Q: The target is a polymerase nucleotidyl transferase domain-containing protein.

Target sequence: MMPMPTVEQKIRWLVDDLQAYGPERIILFGSAARGEDDEASDLDVVIVKRTSTPFVQRGVDAVRHLRPALGAVDLFVYTPEEFQRMIEDESPFLQRAVTEGRVLYEKAA

Starting nanobody, numbered sequentially along the chain: QVQLVESGGGLVQAGASLRLSCAASGSISSYRNGIMGWYRQAPGKQRELVAAINIYFDLTNYADSVKGRFTISRDRAKNMVYLQMNSLKPEDTAVYYCNFFRLRSTSVGESWGQGTQVTVSS

This is the structural model for those sequences.
């Protein structure tokens, strides 16, 4: 019997699959980032990517890169400028997300 | 399944303000992580995004035509999303729709309200 992939295995697959999408940064948030998840749980992911694609369409482009074995992944794609504004606004929800978030990938400068 | 009901539309003069409300009900936990938005459609035009809010981060996004005049916000406890519309112009006349959208790698969840009419007279 094949075991289910671990959360860490899913994270590696996620980062590998998204390389062709060309992200600047990939951030895991939610229960998986807090270590409260199990192998059956969804992954909640923010992608920072320089793009001119309209906000609501971006996720459609990104999900096409993901292998089916990853299961359910919730994706949100923001530009660096949008993400920076989020940080600068000092939102209480953003502060929690940054504190609890786990950076999975960051493009080298 | 998420169900959405808009309210707060009406007829106002240019320069006035209105606040639209969108009550979300049904399987509330299923949209803990998604996008709530307001779209509008004027006669003879395509439906366009006005404002959106990411449910988890409360991160907002606005159409250029409404930046500085409209504000999207939410009340997490009441599962309400609001659109505060200030300095209204005749070109803001449209049916306004509340939307919930969640894109997962395995599925798309999308729900629309029935719409509420906003009419701005000159």
């Amino acid at each position: 019997m094949m075991p289910m992939p671990t959360v860490e295995q899913k994270i590696r697959w996620l980062v590998d699959d998204l390389q062709a999408y060309g992200p600047e940064r990939i951030i895991l948030f939610g229960s998986a980032a807090r270590g409260e998840d199990d192998e059956a749980s969804d992954l909640d992911v923010v992608i920072v990517k320089r793009t001119s694609t309209p906000f609501v369409q971006r996720g459609v482009d990104a999900v096409r890169h993901l292998r089916p074995a990853l299961g359910a992944v919730d994706l949100f794609v923001y530009t660096p400028e949008e993400f920076q504004r989020m940080i600068e606004d000092e939102s209480p929800f953003l502060q929690r997300a940054v504190t609890e978030g786990r950076v999975l990938y960051e493009k080298a400068a | 399944q998420v169900q959405l009901v808009e309210s707060g539309g009406g007829l106002v003069q240019a320069g006035a303000s209105l606040r639209l409300s969108c009550a979300a009900s049904g399987s509330i936990s299923s949209y803990r992580n998604g996008i709530m938005g307001w779209y509008r459609q004027a006669p003879g035009k395509q439906r366009e995004l006005v404002a959106a809010i990411n449910i988890y981060f409360d991160l907002t996004n606005y159409a250029d035509s409404v930046k500085g005049r409209f504000t999207i916000s939410r009340d997490r406890a009441k599962n309400m999303v609001y659109l505060q519309m200030n300095s209204l112009k005749p070109e803001d006349t449209a049916v306004y729709y509340c939307n919930f959208f969640r894109l997962r790698s395995t599925s798309v969840g999308e729900s629309w309200g029935q719409g509420t009419q906003v009419t701005v007279s000159s």

All structures and outcomes here come from computational prediction, and no binding has been measured.

The first mutation is L59V in the binder's CDR2, where leucine rests against target Y78 and M86. What happens?

A: The variant scores above the starting design and becomes the template. Valine keeps those contacts and adds target F55, while binder Y56 and F57 gain target F76. Binder N33 and R102 lose their polar links to target D74. The shorter side chain may let CDR2 settle more snugly against the aromatic surface.

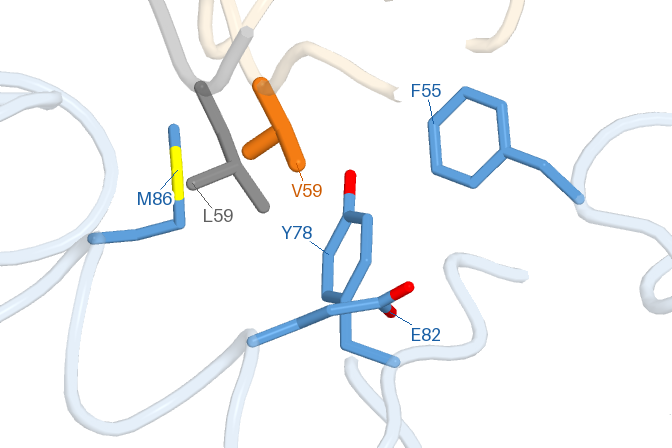
L59V beside target F55, Y78, E82 and M86, with the old side chain gray, the new one orange and target residues blue. Here and below, any dashes link polar atoms that lie close in one sampled model; only those that persist from model to model count as bonds in the text.

Q: In CDR1, binder N33 touches target F76. How does N33W fare?

A: It scores far below the template, which stays. The model cannot place this variant reliably, so its contacts are unknown. Tryptophan is probably too large for the space asparagine occupies.

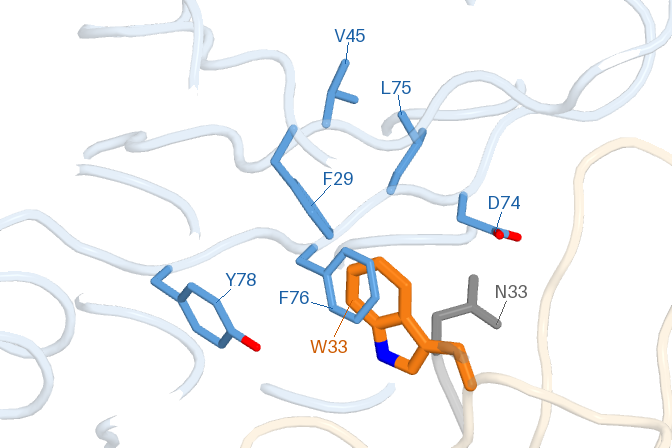
N33W laid onto the template's pose, near target D74, L75, F76 and Y78.

Q: Binder N54, in CDR2, also lies against target F76. What about N54T?

A: It comes out about level, so the template is unchanged. Threonine contacts target F55 and Y78 instead and hydrogen-bonds to Y78. Binder F57 gains target M86 but loses a backbone hydrogen bond to target S91. A small polar substitute seems to trade one set of contacts for a comparable one.

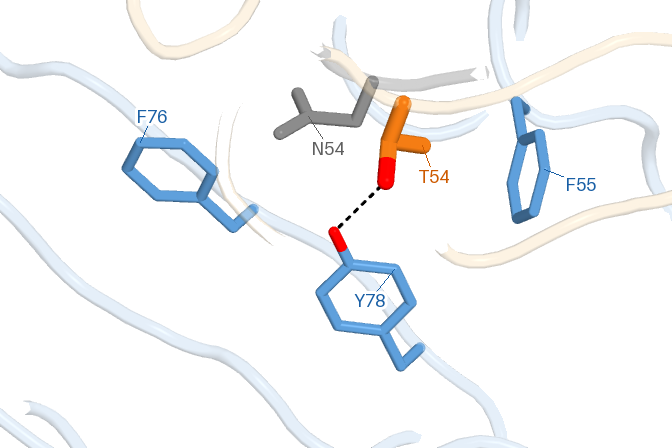
N54T with target F55, F76 and Y78.

Q: Binder N61 in CDR2 touches target F55 and hydrogen-bonds to target E82. What does N61L do?

A: It comes out behind in the prediction and is dropped. Leucine still meets F55 but cannot hydrogen-bond to E82, and binder V59 loses its own contact with F55. A position beside a carboxylate likely needs a hydrogen-bond donor.

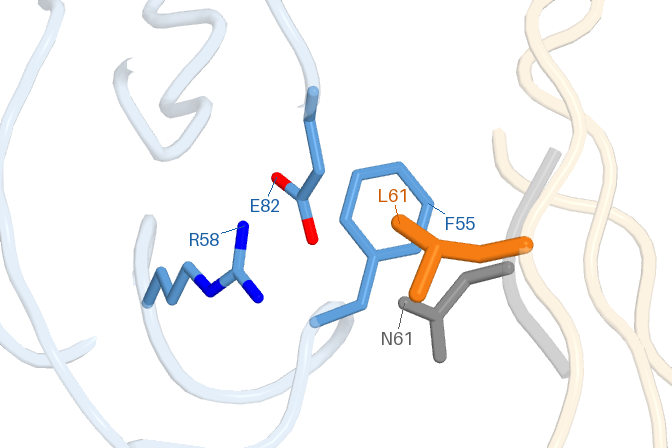
N61L near target F55, R58 and E82.

Q: In CDR3, binder S105 hydrogen-bonds to the backbone of target G71 and V73 and leans on V73. How does S105I compare?

A: It scores below the template and is set aside. Isoleucine makes nonpolar contacts with target V63, L66 and V73, and the hydrogen bonds disappear. A bulky, branched residue may keep the loop from lying comfortably here, despite the added contact.

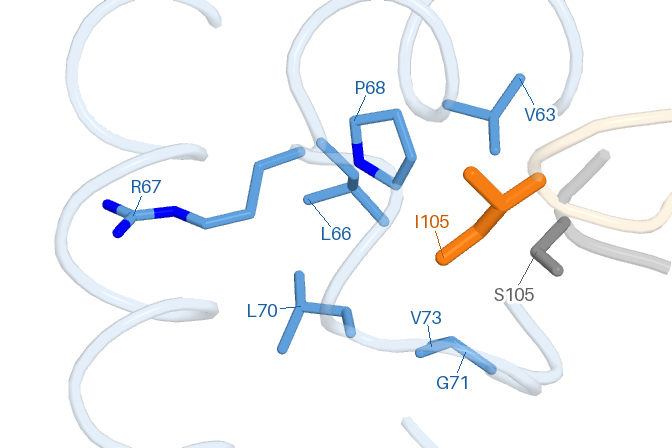
S105I among target V63, L66, G71 and V73.

Q: Binder R32 in CDR1 forms a salt bridge with target D44. What comes of R32K?

A: This variant comes out ahead in the prediction, and K32 joins the template. Lysine keeps the salt bridge and fits against both D44 and target D74, while binder S105 gains target V63. The slimmer side chain may suit this acidic patch better while supplying the same charge.

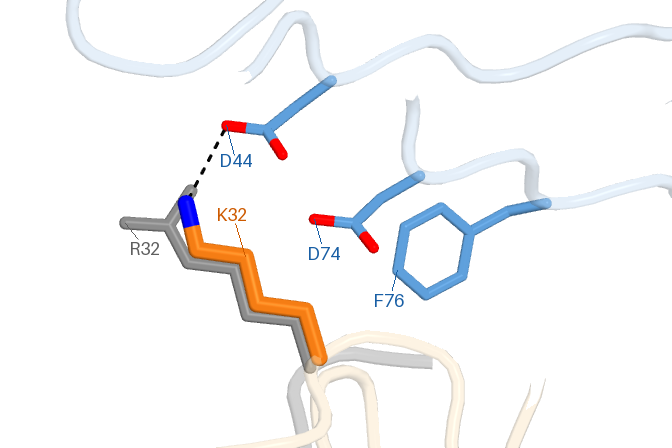
R32K beside target D44, D74 and F76.

Q: Binder T60, in CDR2, only grazes target R85 and E90. What about T60N?

A: It scores below the template and is not kept. Asparagine makes no lasting contact with the target. So little contact changes that the interface does not explain the drop; threonine may help shape the loop.

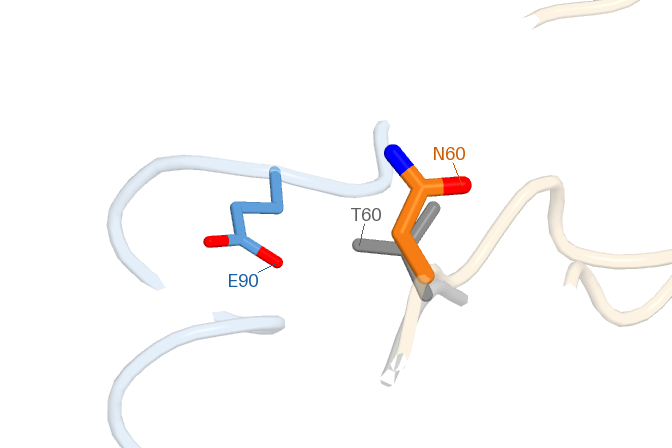
T60N with target E90.

Q: Binder Y56 in CDR2 sits against target F29 and F76. How does Y56H do?

A: The variant falls far behind in the prediction, and tyrosine stays. Histidine holds no consistent contact, and binder K32, N54 and F57 lose close contact with target D44, F76 and V46, respectively. The smaller, more polar ring probably cannot span the phenylalanines, loosening its neighbors too.

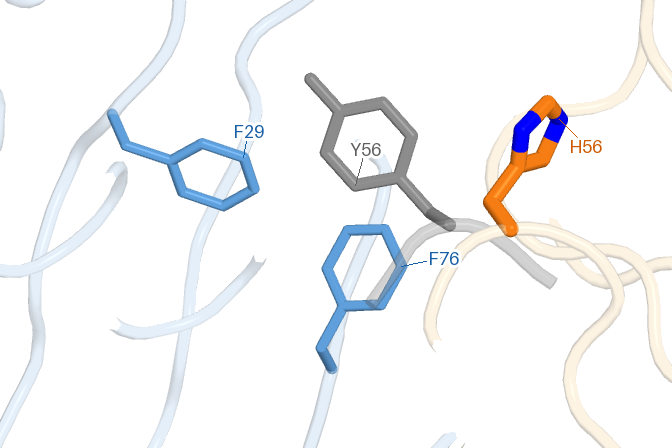
Y56H near target F29 and F76.

Q: Binder T106 in CDR3 just brushes target G71 and A72. What does T106R do?

A: It scores above the template and is carried forward. Arginine lies along target V63 and hydrogen-bonds to the backbone of target L66 and R67. Binder L103 and S105 give up V63, and binder K32 gives up target D74. The likely gain is reach, since a long side chain can engage a stretch that threonine misses.

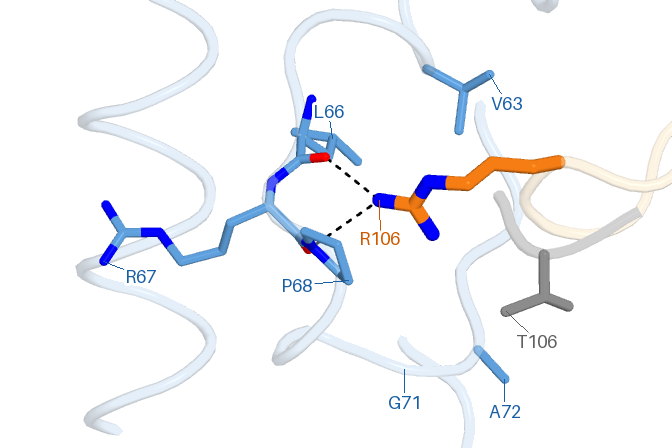
T106R among target V63, L66, R67, G71 and A72.

Q: Binder N33 now hydrogen-bonds to the backbone of target L75 as well as touching target F76. What happens with N33F?

A: It comes out far behind the template and is discarded. As with tryptophan, the model finds no dependable binding arrangement. Both results suggest that this spot against the target's strand needs a small polar residue and has no room for a large ring.

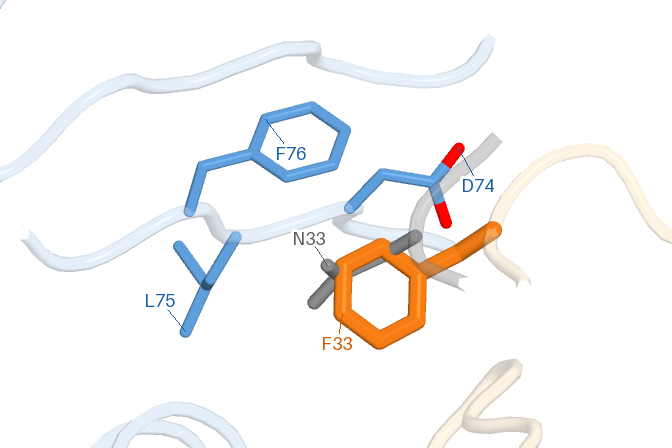
N33F beside target D74, L75 and F76.

Q: And R106W, replacing the binder arginine that contacts target V63 and the backbone of L66 and R67?

A: The two score about the same, so arginine remains. Tryptophan covers target V63, L66, R67 and P68 and hydrogen-bonds to the V63 backbone. Positive charge therefore seems dispensable, and what the two share is reach and a hydrogen-bond donor.

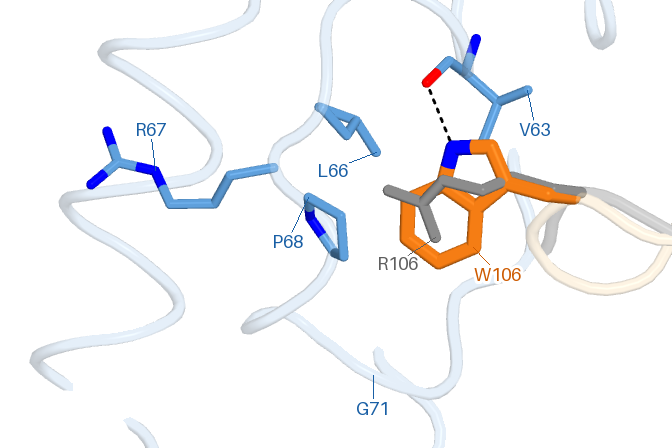
R106W with target V63, L66, R67 and P68.

Q: Binder S105 still hydrogen-bonds to the backbone of target G71 and V73. How does S105G fare?

A: It comes out ahead in the prediction, making this the new template. Glycine has only faint contact with target V63 and A72, but binder L103 regains V63. The serine's hydrogen bonds are evidently not essential. Taken with the isoleucine result, this suggests that minimal bulk or a flexible backbone helps the neighboring residues settle.

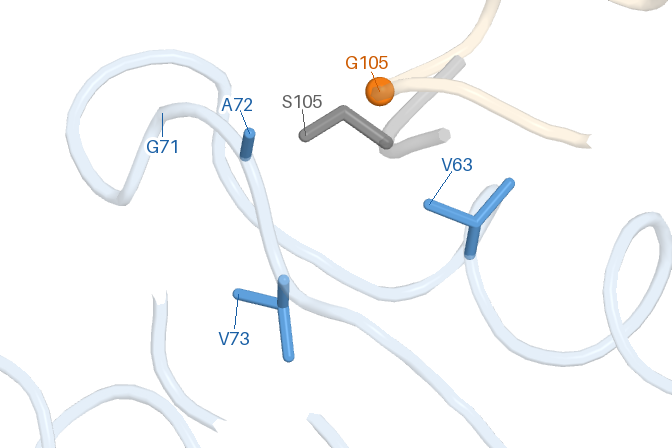
S105G near target V63, G71, A72 and V73.

Q: Further along CDR3, binder V108 has only marginal contact with target V60. What about V108I?

A: It scores level with the template, which keeps valine. Isoleucine does reach V60, but this contact is probably too peripheral to matter much.

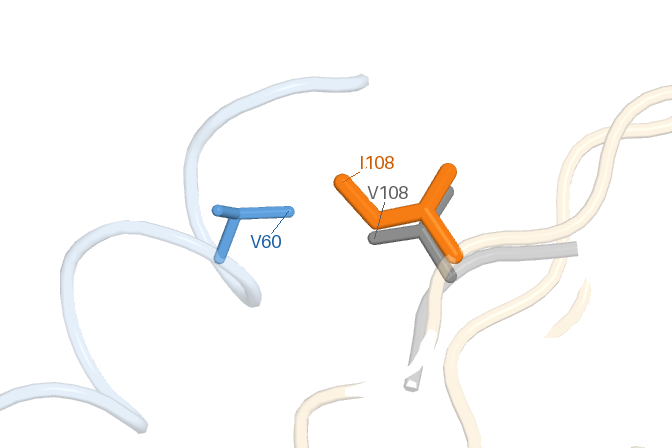
V108I beside target V60.

Q: Binder F57 in CDR2 is surrounded by target F29, V46, F76, Y78, F93, L94 and A97, with a backbone hydrogen bond to target S91. What does F57N do?

A: The variant scores below the template and is not adopted. Asparagine hydrogen-bonds to Y78 and touches F93, but the other contacts go, and binder N33 and N54 lose target F76. Binder K32 and N33 gain polar links to target D74, which apparently cannot make up for removing a ring from a hydrophobic pocket.

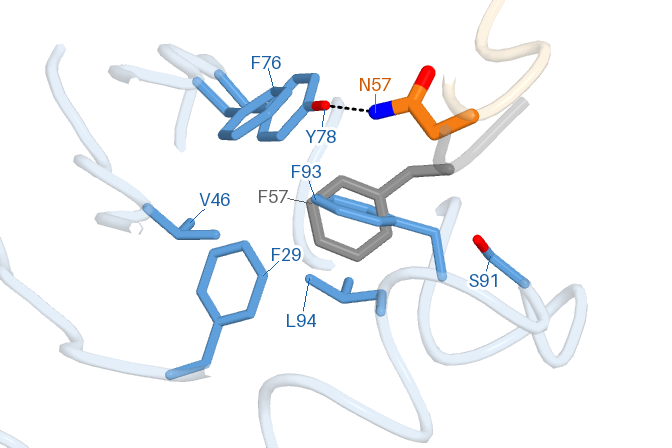
F57N among target F29, V46, F76, Y78, F93 and L94.

Q: In CDR1, binder I35 presses against target F55 and V56. How does I35V compare?

A: It scores far below the template, so isoleucine stays. Valine touches the same residues, and the contacts alone do not explain so large a drop. The fit may be precise enough that losing a single carbon matters.

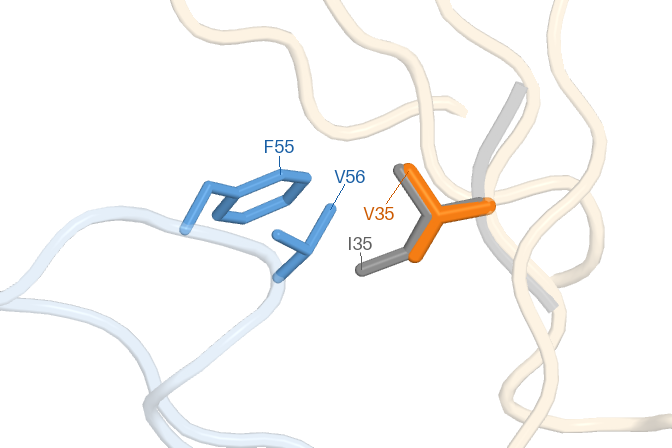
I35V with target F55 and V56.

Q: What about I35Y, at that same contact with target F55 and V56?

A: It comes out behind in the prediction, though by less than valine, and is also dropped. Tyrosine keeps both contacts, but binder N54 loses target F76, and binder Y56 loses target F29 and F76. Binder K67 also ends up near the like-charged target R85. The larger ring seems to shift the binder, so isoleucine looks the best fit of the three.

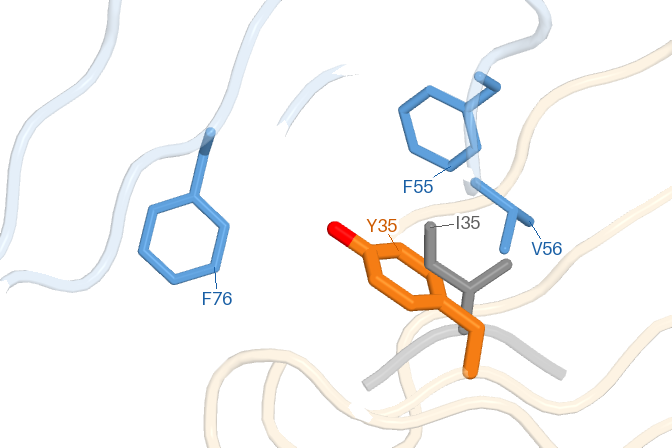
I35Y near target F55, V56 and F76.

Q: Binder N54 still rests on target F76. What happens with N54R?

A: It lands far behind the template, and asparagine is retained. Arginine touches F76 too, but binder N33 loses that residue and binder V59 loses target F55. Since threonine is tolerated, the likely problem is a long, charged side chain crowded among aromatic rings.

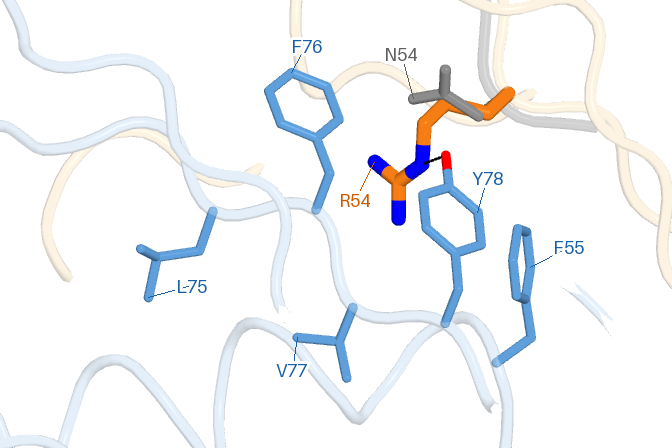
N54R among target F55, F76 and Y78.

Q: Binder A52 in CDR2 lies against target F55. How does A52M do?

A: It scores far below the template and is left out. Methionine contacts target F55 and V56, while binder F101 loses target V60. The extra bulk probably props the surfaces apart where alanine lets them close.

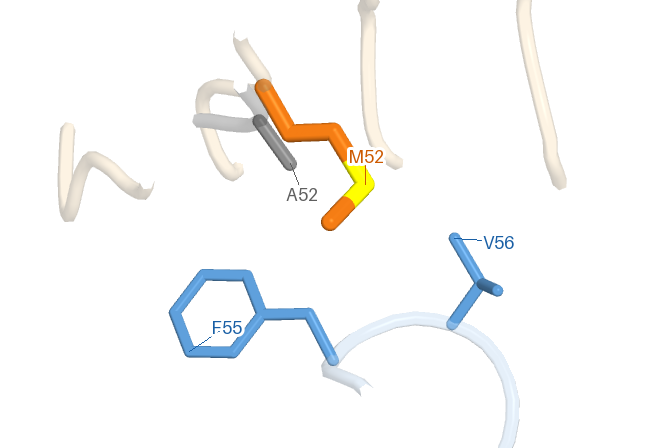
A52M beside target F55 and V56.

Q: Which design is best overall?

A: The template carrying R32K/L59V/S105G/T106R. It scores far above the starting design, and its interface is predicted with confidence.

Its sequence is: QVQLVESGGGLVQAGASLRLSCAASGSISSYKNGIMGWYRQAPGKQRELVAAINIYFDVTNYADSVKGRFTISRDRAKNMVYLQMNSLKPEDTAVYYCNFFRLRGRSVGESWGQGTQVTVSS

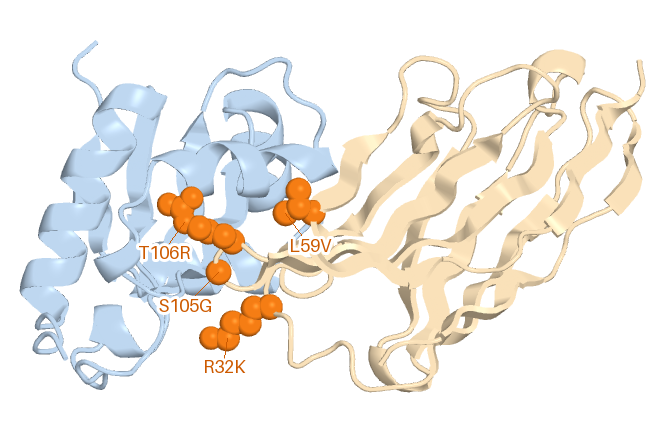
The final complex, with the target pale blue, the binder pale orange and the side chains that differ from the start as orange spheres.

Q: What does this target want from a binder?

A: The predictions favor a closely fitted hydrophobic core. Aromatic binder residues Y56 and F57 cover target F29 and F76, with F57 extending into the pocket lined by V46, Y78, F93, L94 and A97. Around target F55, size matters: the binder does best with isoleucine at 35, alanine at 52 and valine at 59. Binder F101 and L103 add nonpolar contact along the target helix from V56 to V63, though neither is varied here.

Around that core, the predictions favor lysine at binder 32 for target D44, small polar residues at 33 and 54 beside target F76, threonine at 60, and a hydrogen-bond donor at 61 for target E82. In CDR3, they favor glycine at 105 followed by a long hydrogen-bond donor, arginine or tryptophan, reaching target V63 and L66.

They disfavor bulk at binder 33, 52, 54 and 105, a smaller or larger residue at 35, smaller polar replacements for the rings at 56 and 57, and leucine at 61. An added contact is not enough to improve predicted binding, especially when the new side chain displaces its neighbors.